# Minibinder interface review: a GIY-YIG nuclease family protein

The target is a GIY-YIG nuclease family protein from Alphaproteobacteria.

Target sequence: MKSEDRKAAVAAYKERKVEAGIYAVRCTASDQLWIGSAPDLSTIRNRLWFTLQQGRNSHRSLQEAWTAHGSETFTFEVIDRLTDDDASSSSRVAALRSLHAEWIEEMNGIRI

Starting binder: NLSRFKRFIFRILYRQFLRQFNRYFRRELKKMSKKEREKAAERYEKIFKLIKRIFEEIFERLLQ

Folding the sequences together gives this model.
Amino acid sequence: MKSEDRKAAVAAYKERKVEAGIYAVRCTASDQLWIGSAPDLSTIRNRLWFTLQQGRNSHRSLQEAWTAHGSETFTFEVIDRLTDDDASSSSRVAALRSLHAEWIEEMNGIRI
Amino acid sequence: NLSRFKRFIFRILYRQFLRQFNRYFRRELKKMSKKEREKAAERYEKIFKLIKRIFEEIFERLLQ
């Protein structure tokens, strides 16, 4: 493997589009709904599922429901994505925070 | 449980639909002059109110 090939692969990875957005986690057994945000939607499900499976997720209500009802009762959906229009008047962090709050209110979900 | 799942999915789709319509109309408004923009914005608001009323009616009738 030539050094220039590795540099090209790293550069391509760094230039990949990172999509921020809002996701919903639902437990079908308890009918609980958690609404979260992520600066990188491509990684959040794996990180959540990994920590939940290990019993070490920091969101107490989510971890308790997972432990009580089992992973098979849980679903994950991306429900919105942050766009350039959303960030036109504010920073991406502030825009994501605002979008997150809107979805929590709309769905009456638990903040995570 | 199927009824609760349908209400959950419908609410997500409804909110996403409204967001996409708002994004589309904001883009179209930016292409217009200030004079045209005022007229179009008023028309878009009426359309959004109508869409909201229709979706609320569908929600009550279909997903009880």
């Amino acid at each position: 493997m030539k050094s220039e090939d590795r540099k090209a692969a790293v550069a391509a990875y760094k230039e990949r589009k990172v999509e921020a957005g809002i996701y919903a986690v639902r437990c079908t057994a308890s009918d609980q709904l958690w609404i979260g945000s992520a600066p990188d939607l491509s990684t959040i499900r794996n990180r959540l599922w990994f920590t939940l499976q290990q019993g070490r997720n920091s969101h107490r209500s989510l971890q308790e429901a997972w432990t009580a009802h089992g992973s098979e009762t849980f679903t994950f959906e991306v429900i919105d994505r942050l766009t350039d229009d959303d960030a036109s008047s504010s920073s991406r962090v502030a825009a994501l925070r605002s979008l997150h709050a809107e979805w929590i209110e709309e769905m009456n979900g638990i903040r995570i | 449980n199927l009824s609760r799942f349908k209400r959950f999915i419908f609410r997500i789709l409804y909110r996403q639909f409204l967001r996409q319509f708002n994004r589309y109309f904001r883009r179209e408004l930016k292409k217009m002059s200030k004079k045209e923009r005022e007229k179009a914005a008023e028309r878009y608001e009426k359309i959004f109110k109508l869409i909201k009323r229709i979706f609320e009616e569908i929600f009550e009738r279909l997903l009880q």

All structures here are predicted, and every binding outcome is computed from them rather than measured.

## The binder's first helix and the target's helices

Step 1. With R15V in place, the binder is predicted to outbind the starting design. Arg15, in the binder's first helix, packs against target Trp103 and Glu106 and forms a salt bridge with Glu102. Valine gives up the bridge but keeps the packing, while binder Arg23 gains contact with target Asp85. A compact nonpolar group may suit the tryptophan's surface better. R15V is carried forward.

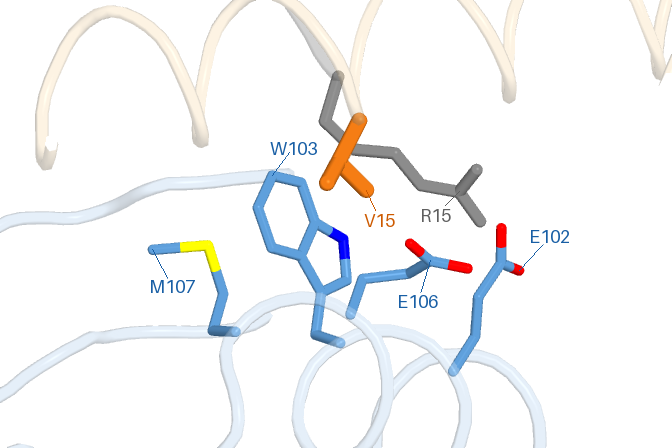
R15V beside target Glu102, Trp103 and Glu106, with the old side chain gray, the new one orange and target residues blue. In every panel, a dashed line is a polar contact in that particular model; the text goes by what most predictions agree on, which may be fewer bonds.

Step 2. Computationally, the binder carrying R4K, V15G, R19Y and R23S binds far more weakly than the best design so far. No reliable pose emerges. Binder Arg19 had bridged to target Asp80 and Asp86, and Arg23 to Asp85 and Asp86. Neutral replacements cannot do this, and glycine removes packing on Trp103, but the four effects cannot be separated.

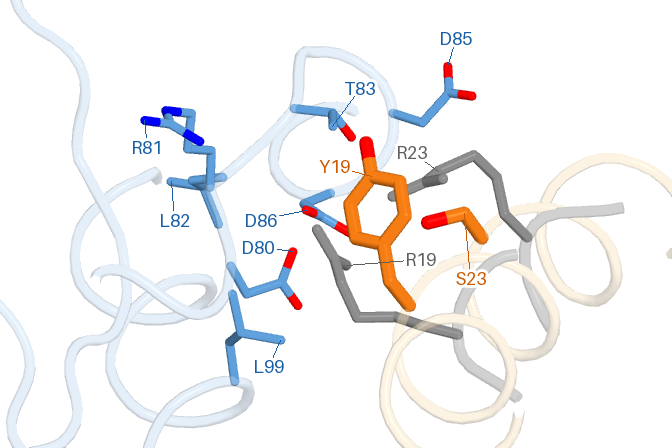
R19Y and R23S, overlaid on the earlier pose, near target Asp80, Asp85 and Asp86.

Step 3. Versus the best design so far, R11L is predicted to bind worse. Both side chains pack against target Met107, so the contacts do not explain the drop. Positive charge may help here, since binder Arg11 bridges to target Glu106 in the starting model.

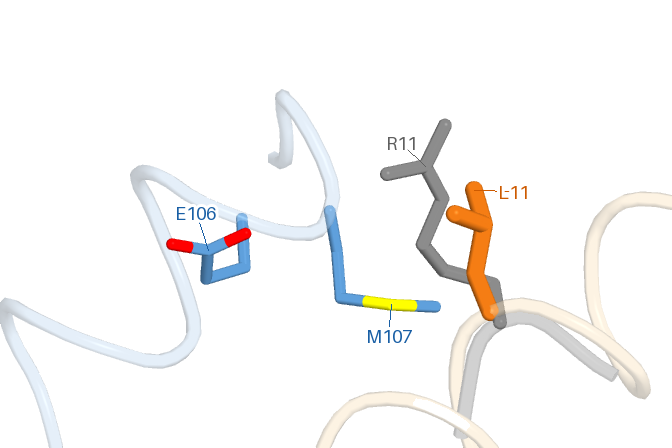
R11L beside target Glu106 and Met107.

Step 4. In the R26K and K30I mutant, predicted binding is diminished. Binder position 26 makes no lasting contact with either side chain. Binder Lys30 hydrogen-bonds to target Ser88, which isoleucine's side chain cannot do. That loss is the likelier cause, despite a new hydrogen bond from binder Arg11 to the backbone of target Glu106.

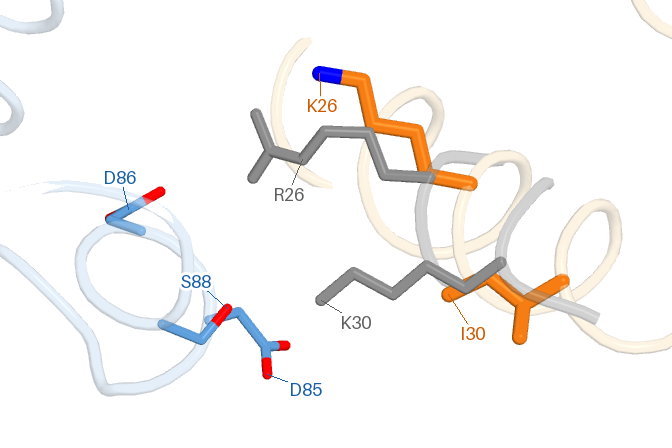
K30I and R26K with target Asp85, Asp86 and Ser88.

## The target's strands and the acidic patch around Asp86

Step 5. With F8D and I12V in place, the modelled binder roughly matches the best design so far. Binder Phe8 covers target Ala24, Arg26, Leu33 and Met107. Aspartate loses Ala24 and Leu33 but forms a salt bridge with that arginine, perhaps in compensation. Binder Val12 keeps isoleucine's packing on target Ile79, Trp103 and Met107. Neither substitution is kept.

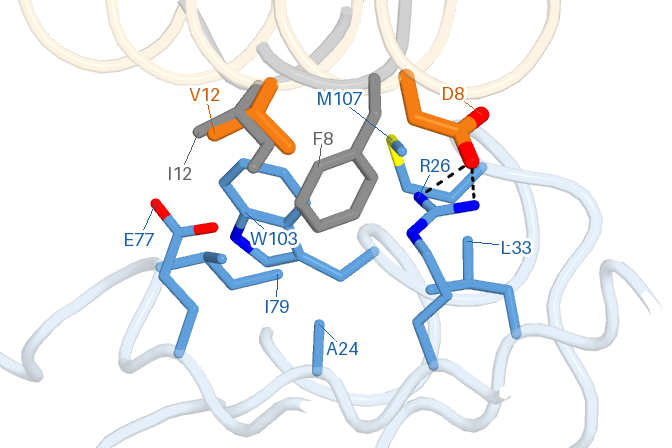
F8D and I12V near target Arg26, Leu33, Ile79 and Met107.

Step 6. Computationally, the binder carrying Q16I and R19N compares very unfavorably with the best design so far. Its placement becomes uncertain. Binder Gln16 had hydrogen-bonded to the backbone of target Ile79 and touched Trp103. Besides its salt bridges, binder Arg19 had packed on target Leu99 and bonded to the Arg81 backbone. Isoleucine lacks a polar tip, and asparagine lacks arginine's reach and charge.

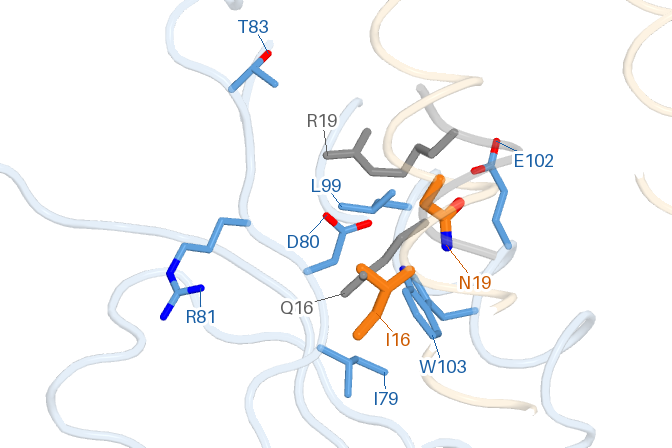
R19N and Q16I near target Ile79, Asp80, Arg81 and Trp103.

Step 7. Versus the best design so far, the combination of R4A, R11P, I12K and R23H is predicted to bind far worse. The model cannot settle on a pose. Proline may break the contacting helix, lysine brings charge to the target's nonpolar Ile79 and Met107, and histidine is unlikely to replace binder Arg23's salt bridges.

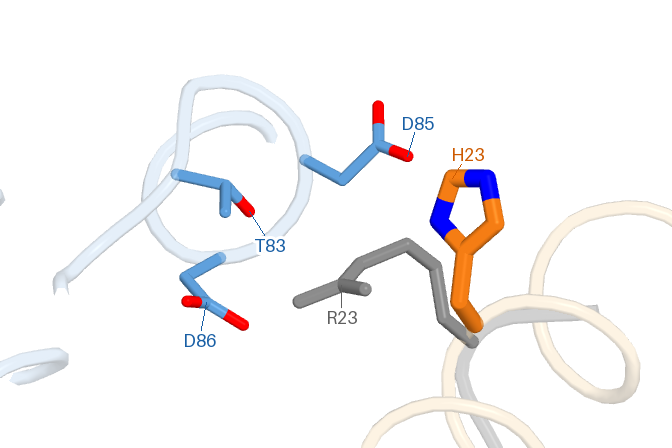
R23H, overlaid on the earlier pose, beside target Thr83, Asp85 and Asp86.

Step 8. In the Q16M and R19G mutant, predicted binding is sharply diminished. Again there is no dependable pose. Methionine cannot reproduce glutamine's hydrogen bond to the target backbone, and glycine removes the whole arginine side chain while probably loosening the helix. As in step 6, either position could be responsible.

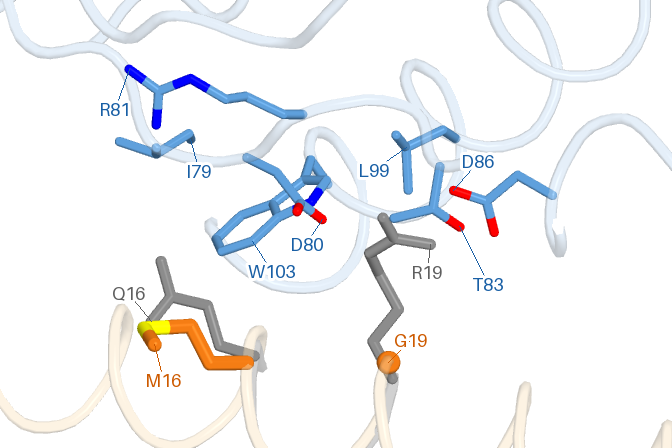
R19G and Q16M, overlaid on the earlier pose, near target Ile79, Asp80 and Asp86.

Step 9. With R19F and R27H in place, the modelled binder falls far short of the best design so far. Its position on the target is unresolved. Phenylalanine offers bulk but no charge for target Asp80 and Asp86, and binder Arg27 had bridged to Asp85. Since binder Gln16 is intact here, suspicion grows that Arg19 matters.

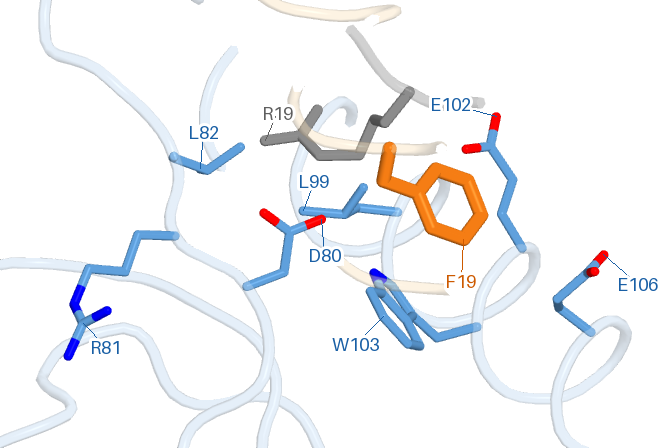
R19F near target Asp80, Arg81 and Leu99.

## The surface around target Trp103 and Met107

Step 10. Computationally, the binder carrying R11N and I12M binds much less well than the best design so far. No trustworthy complex results. Both original residues pack on target Met107. Asparagine shortens and neutralizes one side chain, and flexible methionine may fit against target Ile79 and Trp103 less snugly than branched isoleucine.

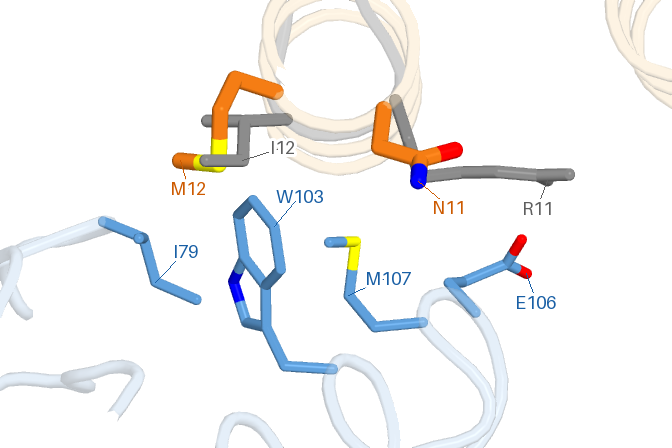
I12M and R11N, overlaid on the earlier pose, near target Ile79, Trp103 and Met107.

Step 11. Versus the best design so far, V15R with E38K is predicted to bind far worse. The pose is unreliable, although this is simply the starting design plus E38K. Glu38, in the binder's second helix, has no persistent target contact, so contacts leave the size of the drop unexplained. Reversing its charge might disturb the binder's own fold.

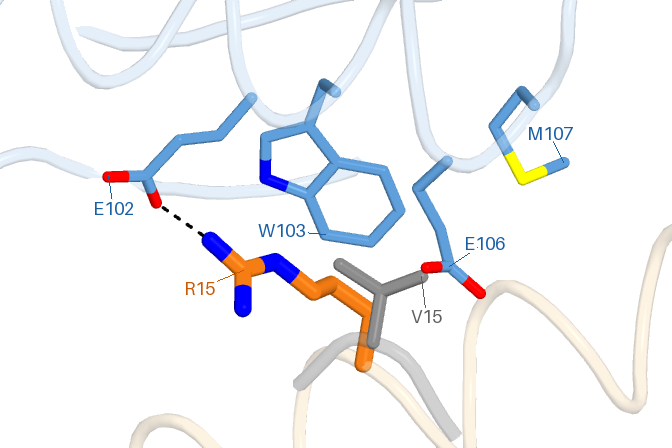
V15R beside target Glu102, Trp103 and Glu106.

Step 12. In the R11H, V15Y, R19H and K52N mutant, predicted binding is greatly diminished. The binder finds no convincing placement. Two contacting arginines become shorter, mostly neutral histidines, and tyrosine may crowd target Trp103. Binder Lys52, in the second helix, had no regular contact to lose. No single cause can be picked out.

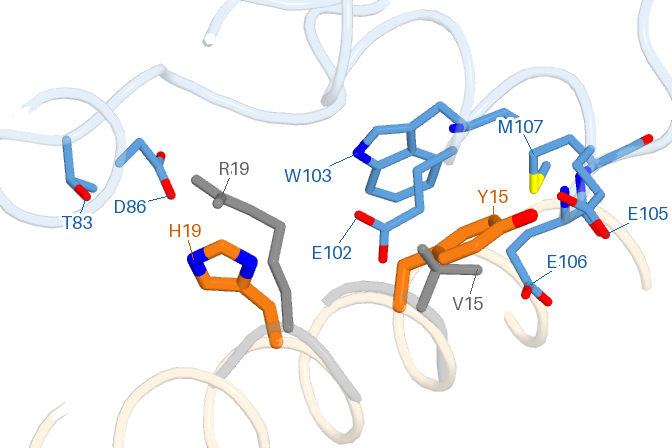
R19H and V15Y, overlaid on the earlier pose, near target Asp86, Trp103 and Glu106.

## From target Asp31 to Asp85

Step 13. With R4M in place, the modelled binder about equals the best design so far. Methionine packs against target Asp31, on a strand, just as arginine does, suggesting that charge matters little at binder position 4. The substitution is not kept.

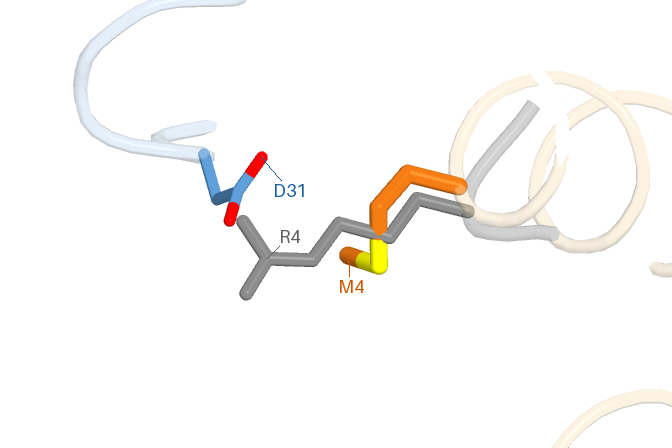
R4M beside target Asp31.

Step 14. Computationally, the binder carrying R11V, I12V, V15A and R26D compares very poorly with the best design so far. No pose can be trusted. Three side chains facing target Trp103 and Met107 shrink together, which may leave that surface poorly covered. Binder Val12 kept its packing in step 5, so it is a less likely cause.

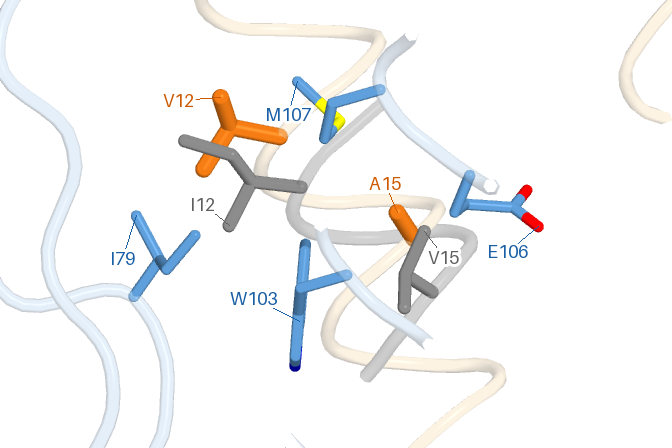
I12V and V15A near target Ile79, Trp103 and Met107.

Step 15. Versus the best design so far, the combination of R4A, F8Y, I9R and V15M is predicted to bind better. Binder Ala4 still touches target Asp31. Tyrosine keeps phenylalanine's packing and adds a hydrogen bond to target Glu77, while binder Arg9 bridges to the same glutamate, where isoleucine had no stable contact. Binder Met15 extends the packing on target Trp103 and Glu106 to Glu102.

Binder Phe5 and Tyr14 also come to rest on target Arg26 and Glu106, respectively. Added polar contacts with no loss of packing plausibly explain the gain, though no substitution is isolated. All four are carried forward.

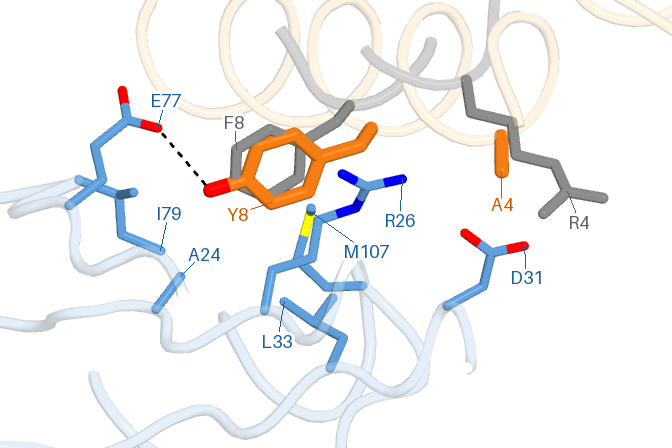
F8Y and R4A near target Arg26, Asp31, Leu33 and Glu77.

Step 16. In the R27M mutant, predicted binding is essentially preserved. The salt bridge to target Asp85 disappears and methionine makes no lasting contact, so this bridge seems dispensable. That points further toward R19F as the problem in step 9. The binder keeps Arg27.

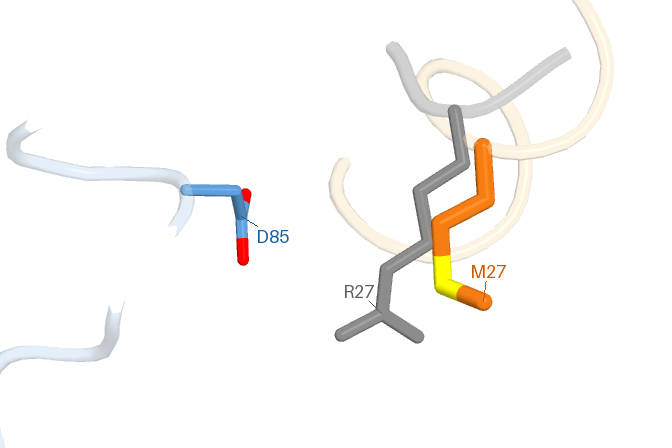
R27M beside target Asp85.

## Target Glu77, Ile79 and Glu106

Step 17. With Y8Q in place, the modelled binder is about level with the best design so far. Glutamine loses the ring's bond to target Glu77 and most of its packing, but still touches Leu33 and hydrogen-bonds to target Arg26 and the Asp31 backbone. Binder Asn1 and Arg23 also gain polar contacts, which may offset the losses. The binder keeps Tyr8.

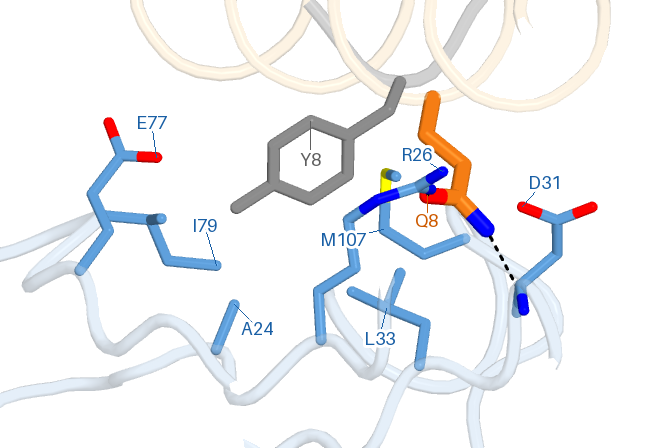
Y8Q near target Arg26, Asp31, Leu33 and Glu77.

Step 18. Computationally, the binder carrying N1S and I12L binds comparably to the best design so far. At the binder's tip, serine hydrogen-bonds to target Asp31, which asparagine only grazed. Leucine keeps target Ile79 and Trp103 but loses Met107, and the contacts of binder Phe5 and Tyr14 lapse, as does Arg11's bridge to target Glu106. Gains and losses may cancel, and neither substitution is kept.

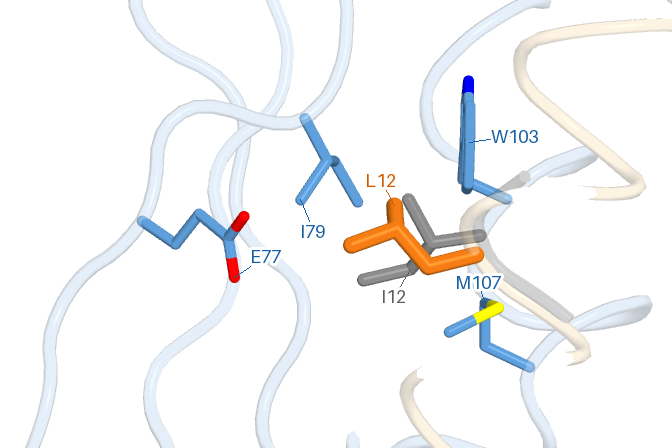
I12L near target Ile79, Trp103 and Met107.

Step 19. Versus the best design so far, I12V with Y14K is predicted to bind better. Valine retains the packing on target Ile79, Trp103 and Met107. Lysine packs on target Glu106 as tyrosine did and adds a salt bridge to it. That bridge is the likelier source of the gain, though Y14K is not tested alone. Both are carried forward.

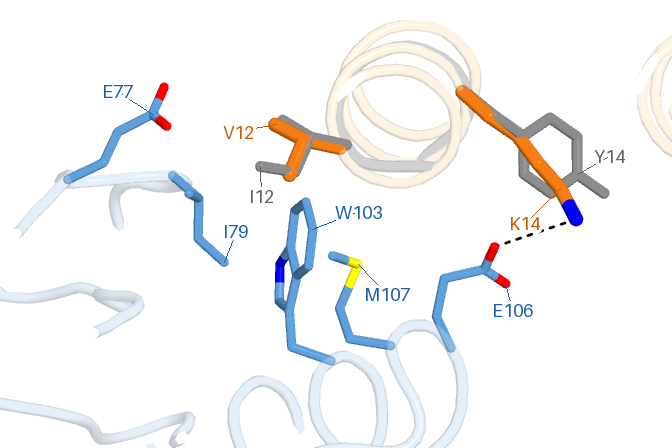
I12V and Y14K near target Ile79, Trp103, Glu106 and Met107.

## The whole interface

The best design overall comes from step 19 and differs from the start by R4A, F8Y, I9R, I12V, Y14K and R15M. It is predicted to bind far better than the start, with a confidently modelled interface.

Final binder: NLSAFKRYRFRVLKMQFLRQFNRYFRRELKKMSKKEREKAAERYEKIFKLIKRIFEEIFERLLQ

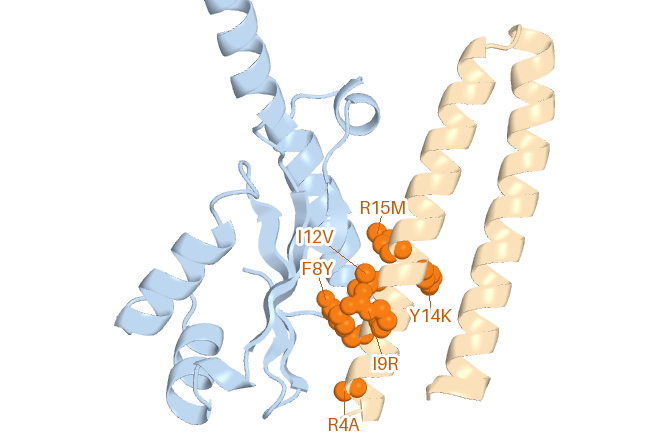
The final complex, with the target pale blue, the binder pale orange and side chains that differ from the start as orange spheres.

The predictions favor one continuous helix with a nonpolar center and positive charges facing the target's acidic residues. At the center, they favor valine or isoleucine at binder position 12, against target Ile79, Trp103 and Met107, and methionine or valine at position 15. Binder Tyr8 covers the target's strands, although glutamine does about as well.

Around that center, the predictions favor binder Arg9 facing target Glu77, Arg11 and Lys14 facing Glu106, and Arg19 between Asp80 and Asp86. Every variant lacking Arg19 fares far worse, though each carries other substitutions too. Binder Gln16, Arg23 and Lys30 are worth retaining on less direct evidence, while positions 4 and 27 tolerate losing their charge.

The predictions argue against replacing binder Arg19 or Arg11, putting proline or glycine in the contacting helix, and shrinking several central side chains at once. They also suggest caution with charge reversals in the second helix, even at a position that makes no lasting contact with the target.